# Side-chain swaps in a minibinder against a probable addiction module antidote protein

The target was a probable addiction module antidote protein from the Telluria group.

Target sequence: METAENPVANDQFDIERIKALPKYEAADYLRTEEALVAFINEFLADSDATMFAEAILVACKAKGMTEVASKAGIARESLYKALRPQSQPRFDTILKVLHAIGLRLVVQPICAESSDRSLGNGTTS

Starting binder sequence: SPYAVVDADGNIVVALGGEALIVRPDGSIEARPSDAPGKESLAAKARLHIQIRRALEKNEEMSPEAKERVLDELRRRLQYRAERLAQ

The two are predicted to dock like this:
Amino acid sequence: METAENPVANDQFDIERIKALPKYEAADYLRTEEALVAFINEFLADSDATMFAEAILVACKAKGMTEVASKAGIARESLYKALRPQSQPRFDTILKVLHAIGLRLVVQPICAESSDRSLGNGTTS
Amino acid sequence: SPYAVVDADGNIVVALGGEALIVRPDGSIEARPSDAPGKESLAAKARLHIQIRRALEKNEEMSPEAKERVLDELRRRLQYRAERLAQ
Repeated sequence: METAENPVANDQFDIERIKALPKYEAADYLRTEEALVAFINEFLADSDATMFAEAILVACKAKGMTEVASKAGIARESLYKALRPQSQPRFDTILKVLHAIGLRLVVQPICAESSDRSLGNGTTS
Repeated sequence: SPYAVVDADGNIVVALGGEALIVRPDGSIEARPSDAPGKESLAAKARLHIQIRRALEKNEEMSPEAKERVLDELRRRLQYRAERLAQ
């Protein structure tokens, strides 16, 4: 009696509900500027350039590939080819795309485990 | 924070605030729930999608078609978890 026959306790029921869900893409989570900025910054911190190019492509999809390509002055297919994982996009392409999605890069020093000190907020006192 | 990595046995471990999804090399998926799961930020959810795709590309046992099916299932499981936690 204690184990209710609820969906949580029944893997078969949960599997069927899971299969019925729509197919979500990474870009579906990046509809706000705050989420988009946080997402890009995670990949800048990672130092993996191939993941950064793919992250930019996801951001382009979130903003709309056709609109981004138009704003960046790049053909839509060329934008995709420049950012796919096997590509090494030129840095000026990265800057044009970021500007087209409403972002710019800023440089900050790398700090040890207390990296938030660069913001000028008081120290941990 | 949440992450996806390939372990020494070739499993993909998707760690989610104490919970985990484990993808074995043959593509089977096992869920390991937690008593007190945490929510992921929107940025972390998007990052996990990239990490999972990259982890699947490292697998040498699955066909490309099997990898696509596993990727789709993992995406749906992550969304189901997010909806459950939003209650």

All structures and binding changes described here were computational predictions, and none was checked by measurement.

## Gly38 to Ala and Ala46 to Gly

Binder Gly38, in a loop, had no stable target contact, while Ala46, in the first helix, rested against target Ala26, Leu30 and Phe39. The swaps were predicted to impair binding severely relative to the starting design, which remained the reference. No reliable complex emerged, leaving the cause unclear.

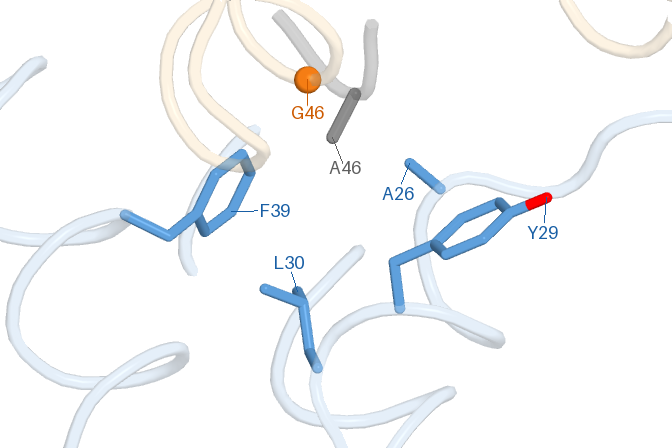
Ala46 to Gly near target Ala26, Tyr29, Leu30 and Phe39, with the old side chain gray, the new one orange and target residues blue. Here and below, any dashes link polar atoms that lie close in one sampled model; the discussion ignores those that don't recur across predictions.

## Ala43 to Ile and Tyr80 to Arg

Binder Ala43 sat against target Ala38 and Phe39. Tyr80, in the second helix, lay across target Asp14, Arg17, Ile18 and Leu21 and hydrogen-bonded to Asp14. A large loss was predicted, with no dependable placement of the binder. Branched Ile may have crowded its site, or Arg may have been repelled by target Arg17.

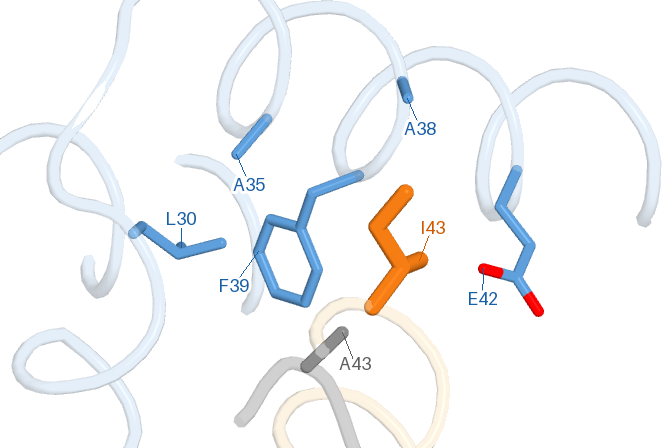
Ala43 to Ile near target Ala35, Ala38, Phe39 and Glu42.

## Asp72 to Gln and Tyr80 to Thr

Binder Asp72 formed a salt bridge with target Lys23, and Tyr80 covered target Ile18 and Leu21. This design was predicted to be strongly deleterious, and its binding mode was unresolved. Gln lacks the charge and Thr the broad ring, so either could have been responsible.

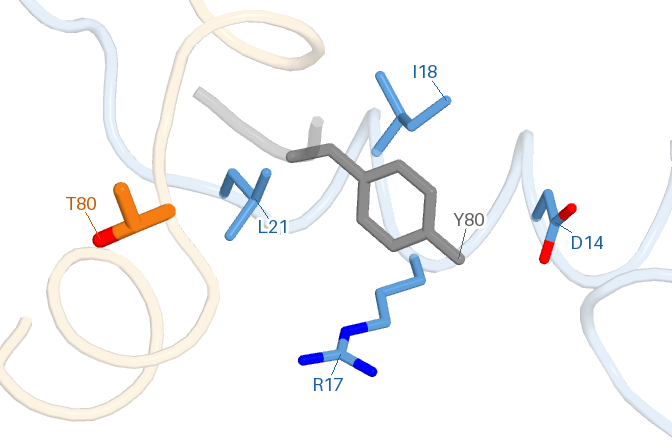
Tyr80 to Thr, overlaid on the reference pose, near target Asp14, Arg17, Ile18 and Leu21.

## Ala20 to Arg and Lys45 to Leu

Binder Ala20, on a strand, had no persistent target contact, and Lys45 leaned on target Tyr29. The pair was predicted to boost binding greatly and became the reference. Arg20 made no lasting contact and Leu45 only grazed target Tyr24. Binder Ala46, however, left target Ala26 and Leu30 and gained a backbone hydrogen bond to Tyr24. Nonpolar Leu may have helped that ring settle, although neither swap was tested alone.

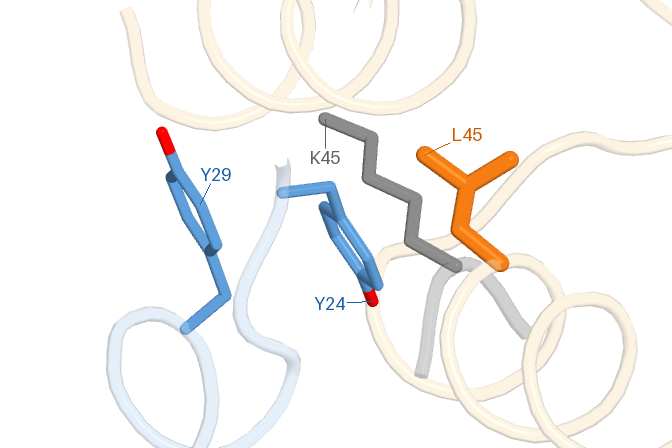
Lys45 to Leu near target Tyr24 and Tyr29.

## Leu45 to Val and Ala46 to Pro

Binder Leu45 brushed target Tyr24, while Ala46 bonded to it through the backbone and touched target Phe39. The swaps were predicted to diminish binding and were dropped. Val45 packed against Tyr24 and Pro46 still met Phe39, but the hydrogen bond disappeared. Proline lacks a backbone NH and strains helices, which may explain the loss.

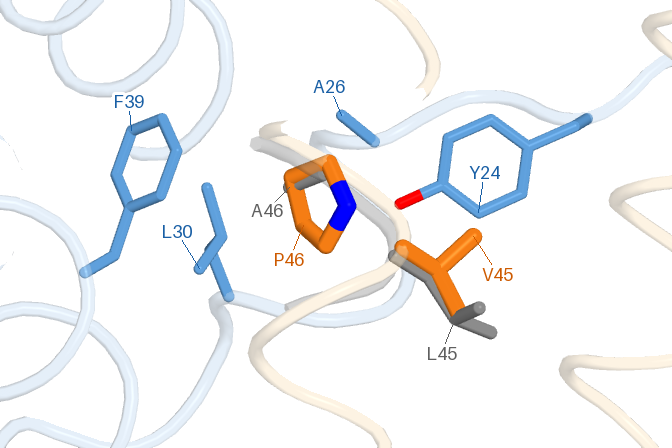
Leu45 to Val and Ala46 to Pro near target Tyr24, Ala26, Leu30 and Phe39.

## Ala46 to Gly and Arg75 to Asp

Binder Ala46 contacted target Tyr24 and Phe39. Arg75 hydrogen-bonded to the target's Tyr24 backbone, paired with Glu25 and lay near the like-charged Lys23. The design was predicted to be neutral, so the reference stood. Gly46 gave up Phe39, but both positions kept backbone bonds to Tyr24. For Asp75, relief of the repulsion from Lys23 may have offset the lost salt bridge.

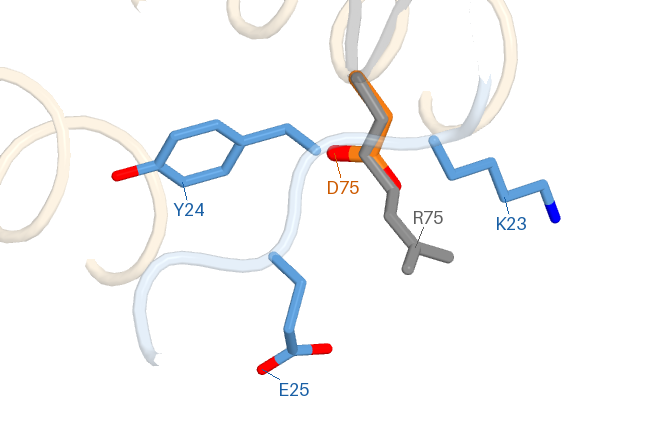
Arg75 to Asp near target Lys23, Tyr24 and Glu25.

## Ala46 to Gly and Arg54 to Gly

Binder Ala46 again started against target Tyr24 and Phe39. Arg54, farther along the first helix, engaged target Asp48, Thr50 and Met51. A predicted gain made this design the reference. Gly46 kept the bond to Tyr24 and Gly54 had no stable contact, while binder Ala43, Gln51 and Arg77 picked up target Glu42, Met51 and Ile18, respectively. Smaller residues perhaps let the helix reseat, but the credit could not be divided.

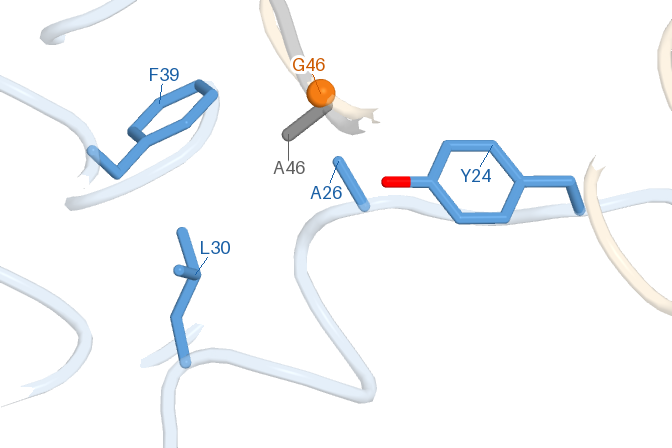
Ala46 to Gly near target Tyr24, Ala26, Leu30 and Phe39.

## Ser41 to Lys and Leu45 to Ala

Binder Ser41, in a loop, skimmed target Glu42, as Leu45 did target Tyr24. The swaps were predicted to impair binding sharply, and no credible complex formed. Such light contacts did not explain so large an effect.

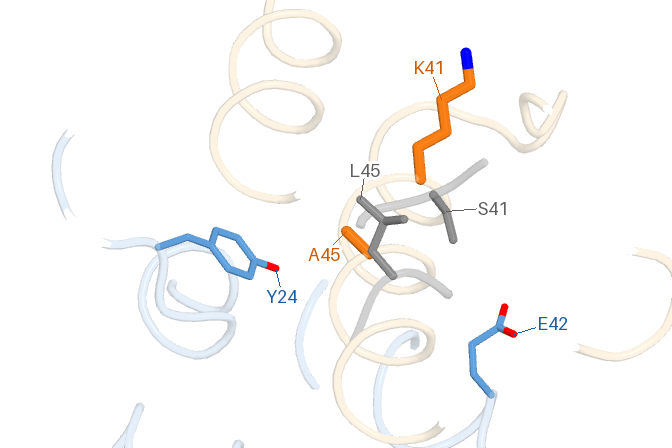
Ser41 to Lys and Leu45 to Ala near target Tyr24 and Glu42.

## Glu57 to Ser and Asp72 to Tyr

Binder Glu57 just reached target Gln86, and Asp72 paired with target Lys23. The result was a predicted loss. Ser57 stayed in marginal contact with Gln86, while Tyr72 left Lys23 and only brushed target Lys19. Removing the salt bridge may have loosened the hold on this loop, since binder Arg75 also lost a backbone bond to target Tyr24.

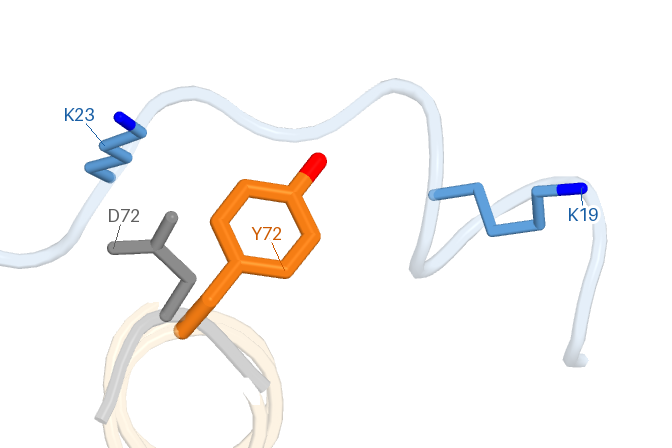
Asp72 to Tyr near target Lys19 and Lys23.

## Asp72 to Glu and Leu78 to Phe

In the binder's second helix, Asp72 held target Lys23 and Leu78 rested on target Tyr24. The design was predicted to be deleterious. Glu72 kept the salt bridge and Phe78 still met Tyr24, but binder Arg75 lost its pairing with target Glu25. Either larger side chain may have disturbed the fit despite similar chemistry.

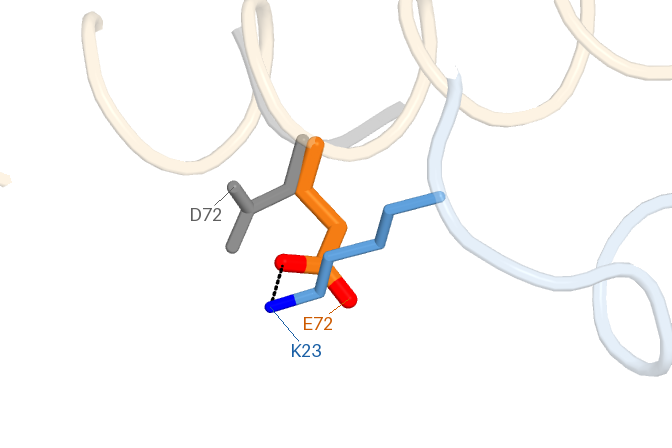
Asp72 to Glu near target Lys23.

## Gly46 to Leu and Arg75 to Asp

Binder Gly46 and Arg75 both hydrogen-bonded to target Tyr24, and Arg75 also paired with target Glu25. The swaps were predicted to diminish binding greatly. Leu46 reached target Phe39, Phe43, Ala55 and Val58, but binder Ile50 lost Phe43, and Asp75 made none of Arg75's polar bonds. Because Asp75 had been tolerated alongside Gly46, crowding by Leu46 seemed the likelier cause.

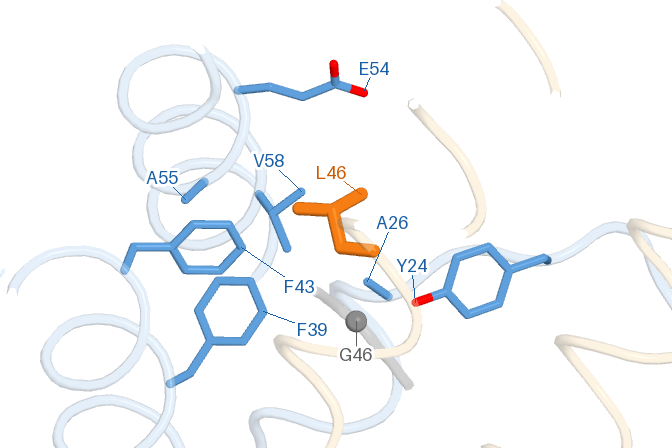
Gly46 to Leu near target Tyr24, Phe39, Phe43, Ala55 and Val58.

## Leu45 to Glu and Asp72 to Trp

Binder Leu45 bordered target Tyr24, and Asp72 countered the charge of target Lys23. A large predicted loss followed, with no trustworthy arrangement of the chains. Charge beside the aromatic ring, or bulky Trp in place of a salt bridge, could have accounted for it.

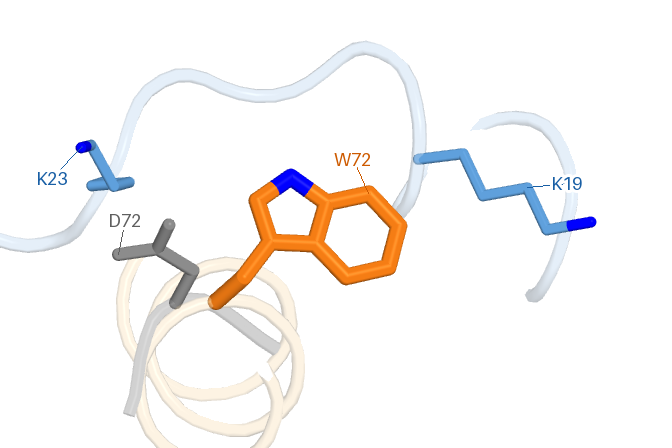
Asp72 to Trp, overlaid on the reference pose, near target Lys19 and Lys23.

## Ala44 to Trp and Tyr80 to Phe

Binder Ala44 grazed target Glu42, while Tyr80 spanned target Asp14, Arg17, Ile18 and Leu21. The pair was predicted to impair binding. Trp44 found no lasting partner, and Phe80 retained only Ile18 and Leu21. The missing hydroxyl removed the bond to Asp14, but Trp44 could also have been at fault.

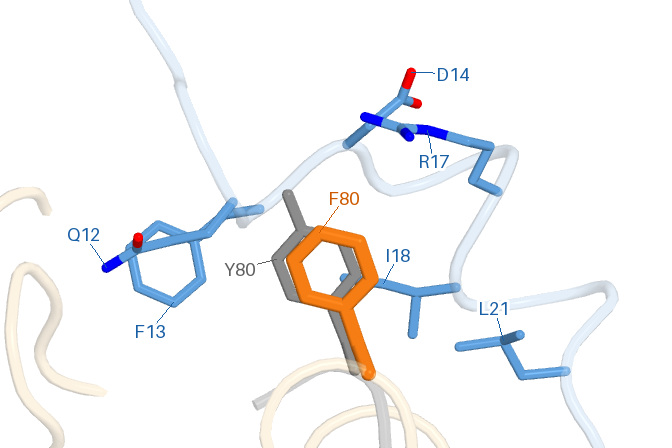
Tyr80 to Phe near target Asp14, Arg17, Ile18 and Leu21.

## Arg75 to Gln and Ala82 to Leu

Binder Arg75 engaged target Lys23, Tyr24 and Glu25, and Ala82 nestled against target Tyr24 and Tyr29. This design was predicted to be markedly deleterious. Gln75 kept the hydrogen bonds but not the salt bridge. Leu82 touched both tyrosines, yet binder Leu42 and Ala86 lost Tyr29, suggesting that the added bulk pushed its neighbors away.

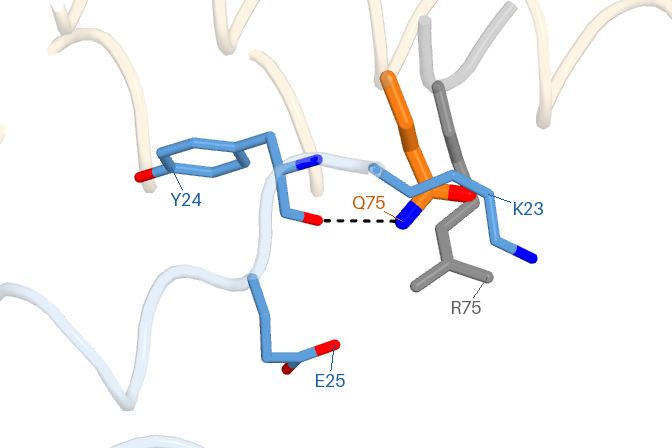
Arg75 to Gln near target Lys23, Tyr24 and Glu25.

## Ala44 to Leu and Ile50 to Asp

Binder Ala44 lay at the edge of target Glu42, whereas Ile50 packed among target Phe43, Met51, Glu54 and Ala55. The predicted loss was severe, and the binder could not be placed reliably. Asp50 probably suited this site poorly, bringing a negative charge onto a largely nonpolar surface beside Glu54.

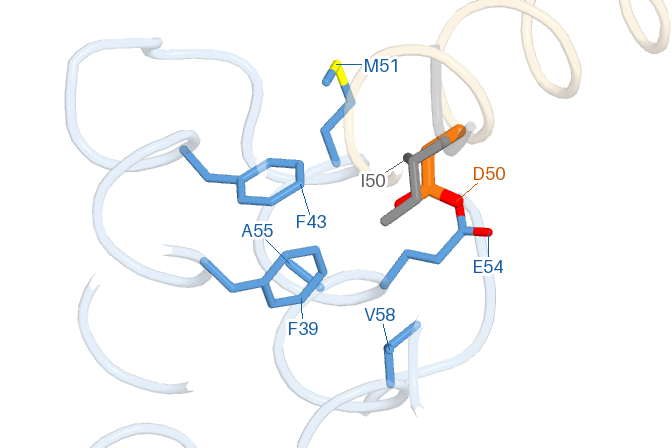
Ile50 to Asp, overlaid on the reference pose, near target Phe43, Met51, Glu54 and Ala55.

## Glu83 to Arg and Gln87 to Asp

Binder Glu83 lightly touched target Arg17, Leu21 and Tyr29, and the terminal Gln87 had no stable contact. The swaps were predicted to leave binding essentially unchanged and were not kept. Arg83 lay against target Leu21 and Pro22, while Asp87 stayed free. The new packing may have balanced binder Tyr80's lost bond to target Asp14.

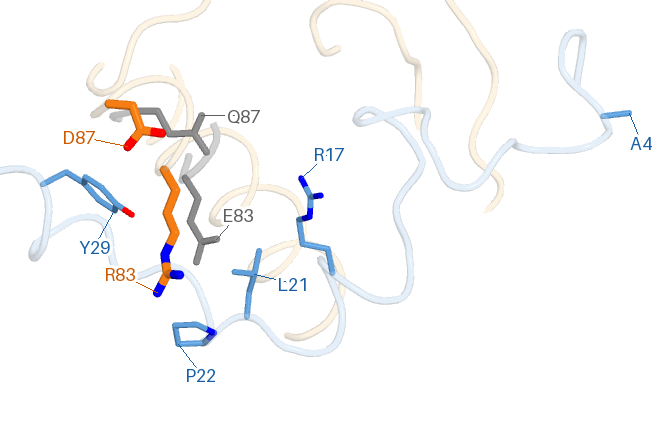
Glu83 to Arg and Gln87 to Asp, with target Arg17, Leu21, Pro22 and Tyr29.

## Arg75 to Ala and Glu83 to Lys

Binder Arg75 gripped the target loop from Lys23 to Glu25, and Glu83 skirted target Arg17, Leu21 and Tyr29. The design was predicted to diminish binding. Lys83 packed against Leu21, but Ala75 retained only slight contact with target Tyr24. Since Arg had been tolerated at binder position 83, the weakened hold on the loop was the more plausible cause.

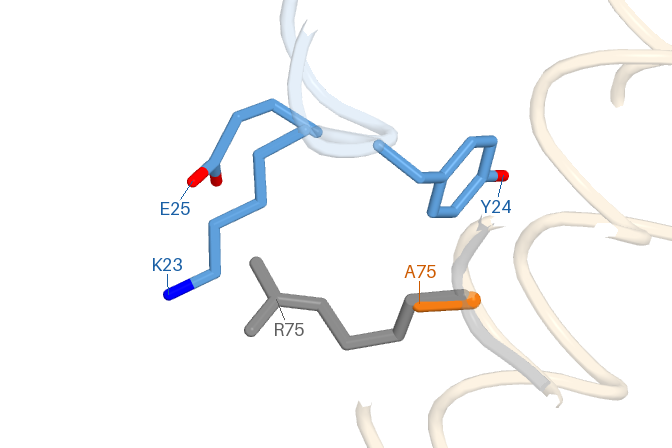
Arg75 to Ala near target Lys23, Tyr24 and Glu25.

## Leu78 to Gln and Ala82 to Ser

Binder Leu78 and Ala82 both lined target Tyr24, and Ala82 also met target Tyr29. The swaps were predicted to be highly deleterious, and no convincing complex resulted. Polar groups were probably poor replacements for the nonpolar surface against these rings.

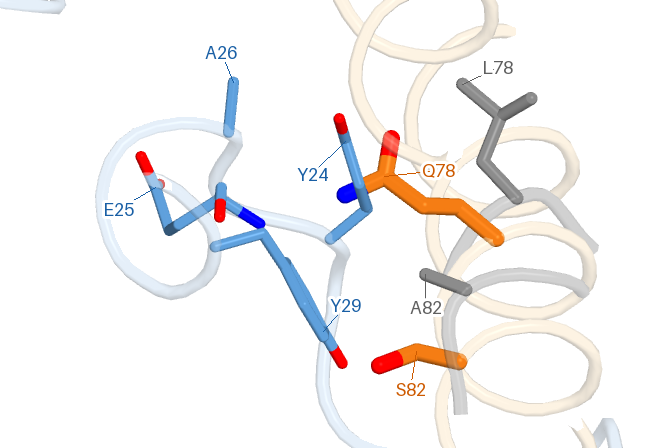
Leu78 to Gln and Ala82 to Ser, overlaid on the reference pose, near target Tyr24 and Tyr29.

## Lys58 to Gln and Glu83 to Leu

Binder Lys58 had no persistent target contact, and Glu83 made glancing ones with target Arg17, Leu21 and Tyr29. The pair was predicted to be neutral, leaving the reference in place. Gln58 remained free and Leu83 only brushed Leu21 and Tyr29, consistent with peripheral roles. Binder Tyr80 lost target Asp14 and Arg17 at no evident cost.

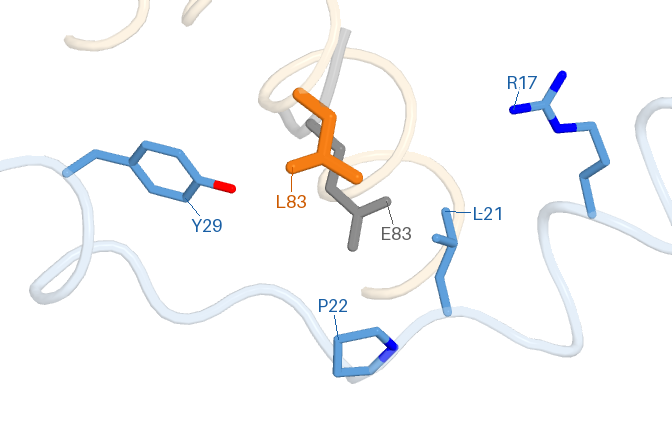
Glu83 to Leu near target Arg17, Leu21, Pro22 and Tyr29.

## Final design and target preferences

The best design carried Ala20 to Arg, Lys45 to Leu, Ala46 to Gly and Arg54 to Gly. It gave a confidently modelled interface and a large predicted gain over the start.

Final binder sequence: SPYAVVDADGNIVVALGGERLIVRPDGSIEARPSDAPGKESLAALGRLHIQIRGALEKNEEMSPEAKERVLDELRRRLQYRAERLAQ

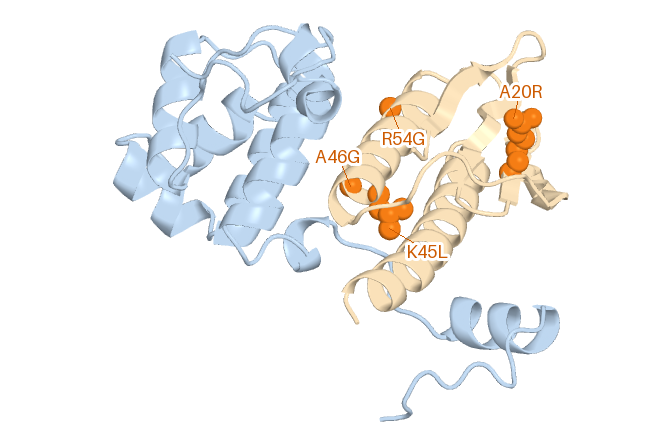
The final complex, with the target pale blue, the binder pale orange and side chains differing from the start as orange spheres.

Because swaps came in pairs, preferences at single positions remained inferences. In the binder's first helix, the predictions favored small Ala43 against target Ala38 and Phe39, and nonpolar Ile50 against target Phe43, Met51 and Ala55. Beside target Tyr24, they favored Leu45 and a small residue at position 46 able to form a backbone hydrogen bond. Binder Arg47 and Arg53 paired with target Glu42 and Glu54 but were never varied.

In the second helix, the predictions favored short, acidic Asp72 opposite target Lys23, nonpolar Leu78 and compact Ala82 against target Tyr24, and Tyr80 over target Ile18 and Leu21. Arg75 suited the target's Tyr24 loop, although its salt bridge did not appear essential. Position 83 tolerated varied side chains.

The predictions argued against Pro at binder position 46, added bulk at 43, 46, 72 or 82, negative charge at 45 or 50, polar residues at 78 and 82, and loss of the ring at 80.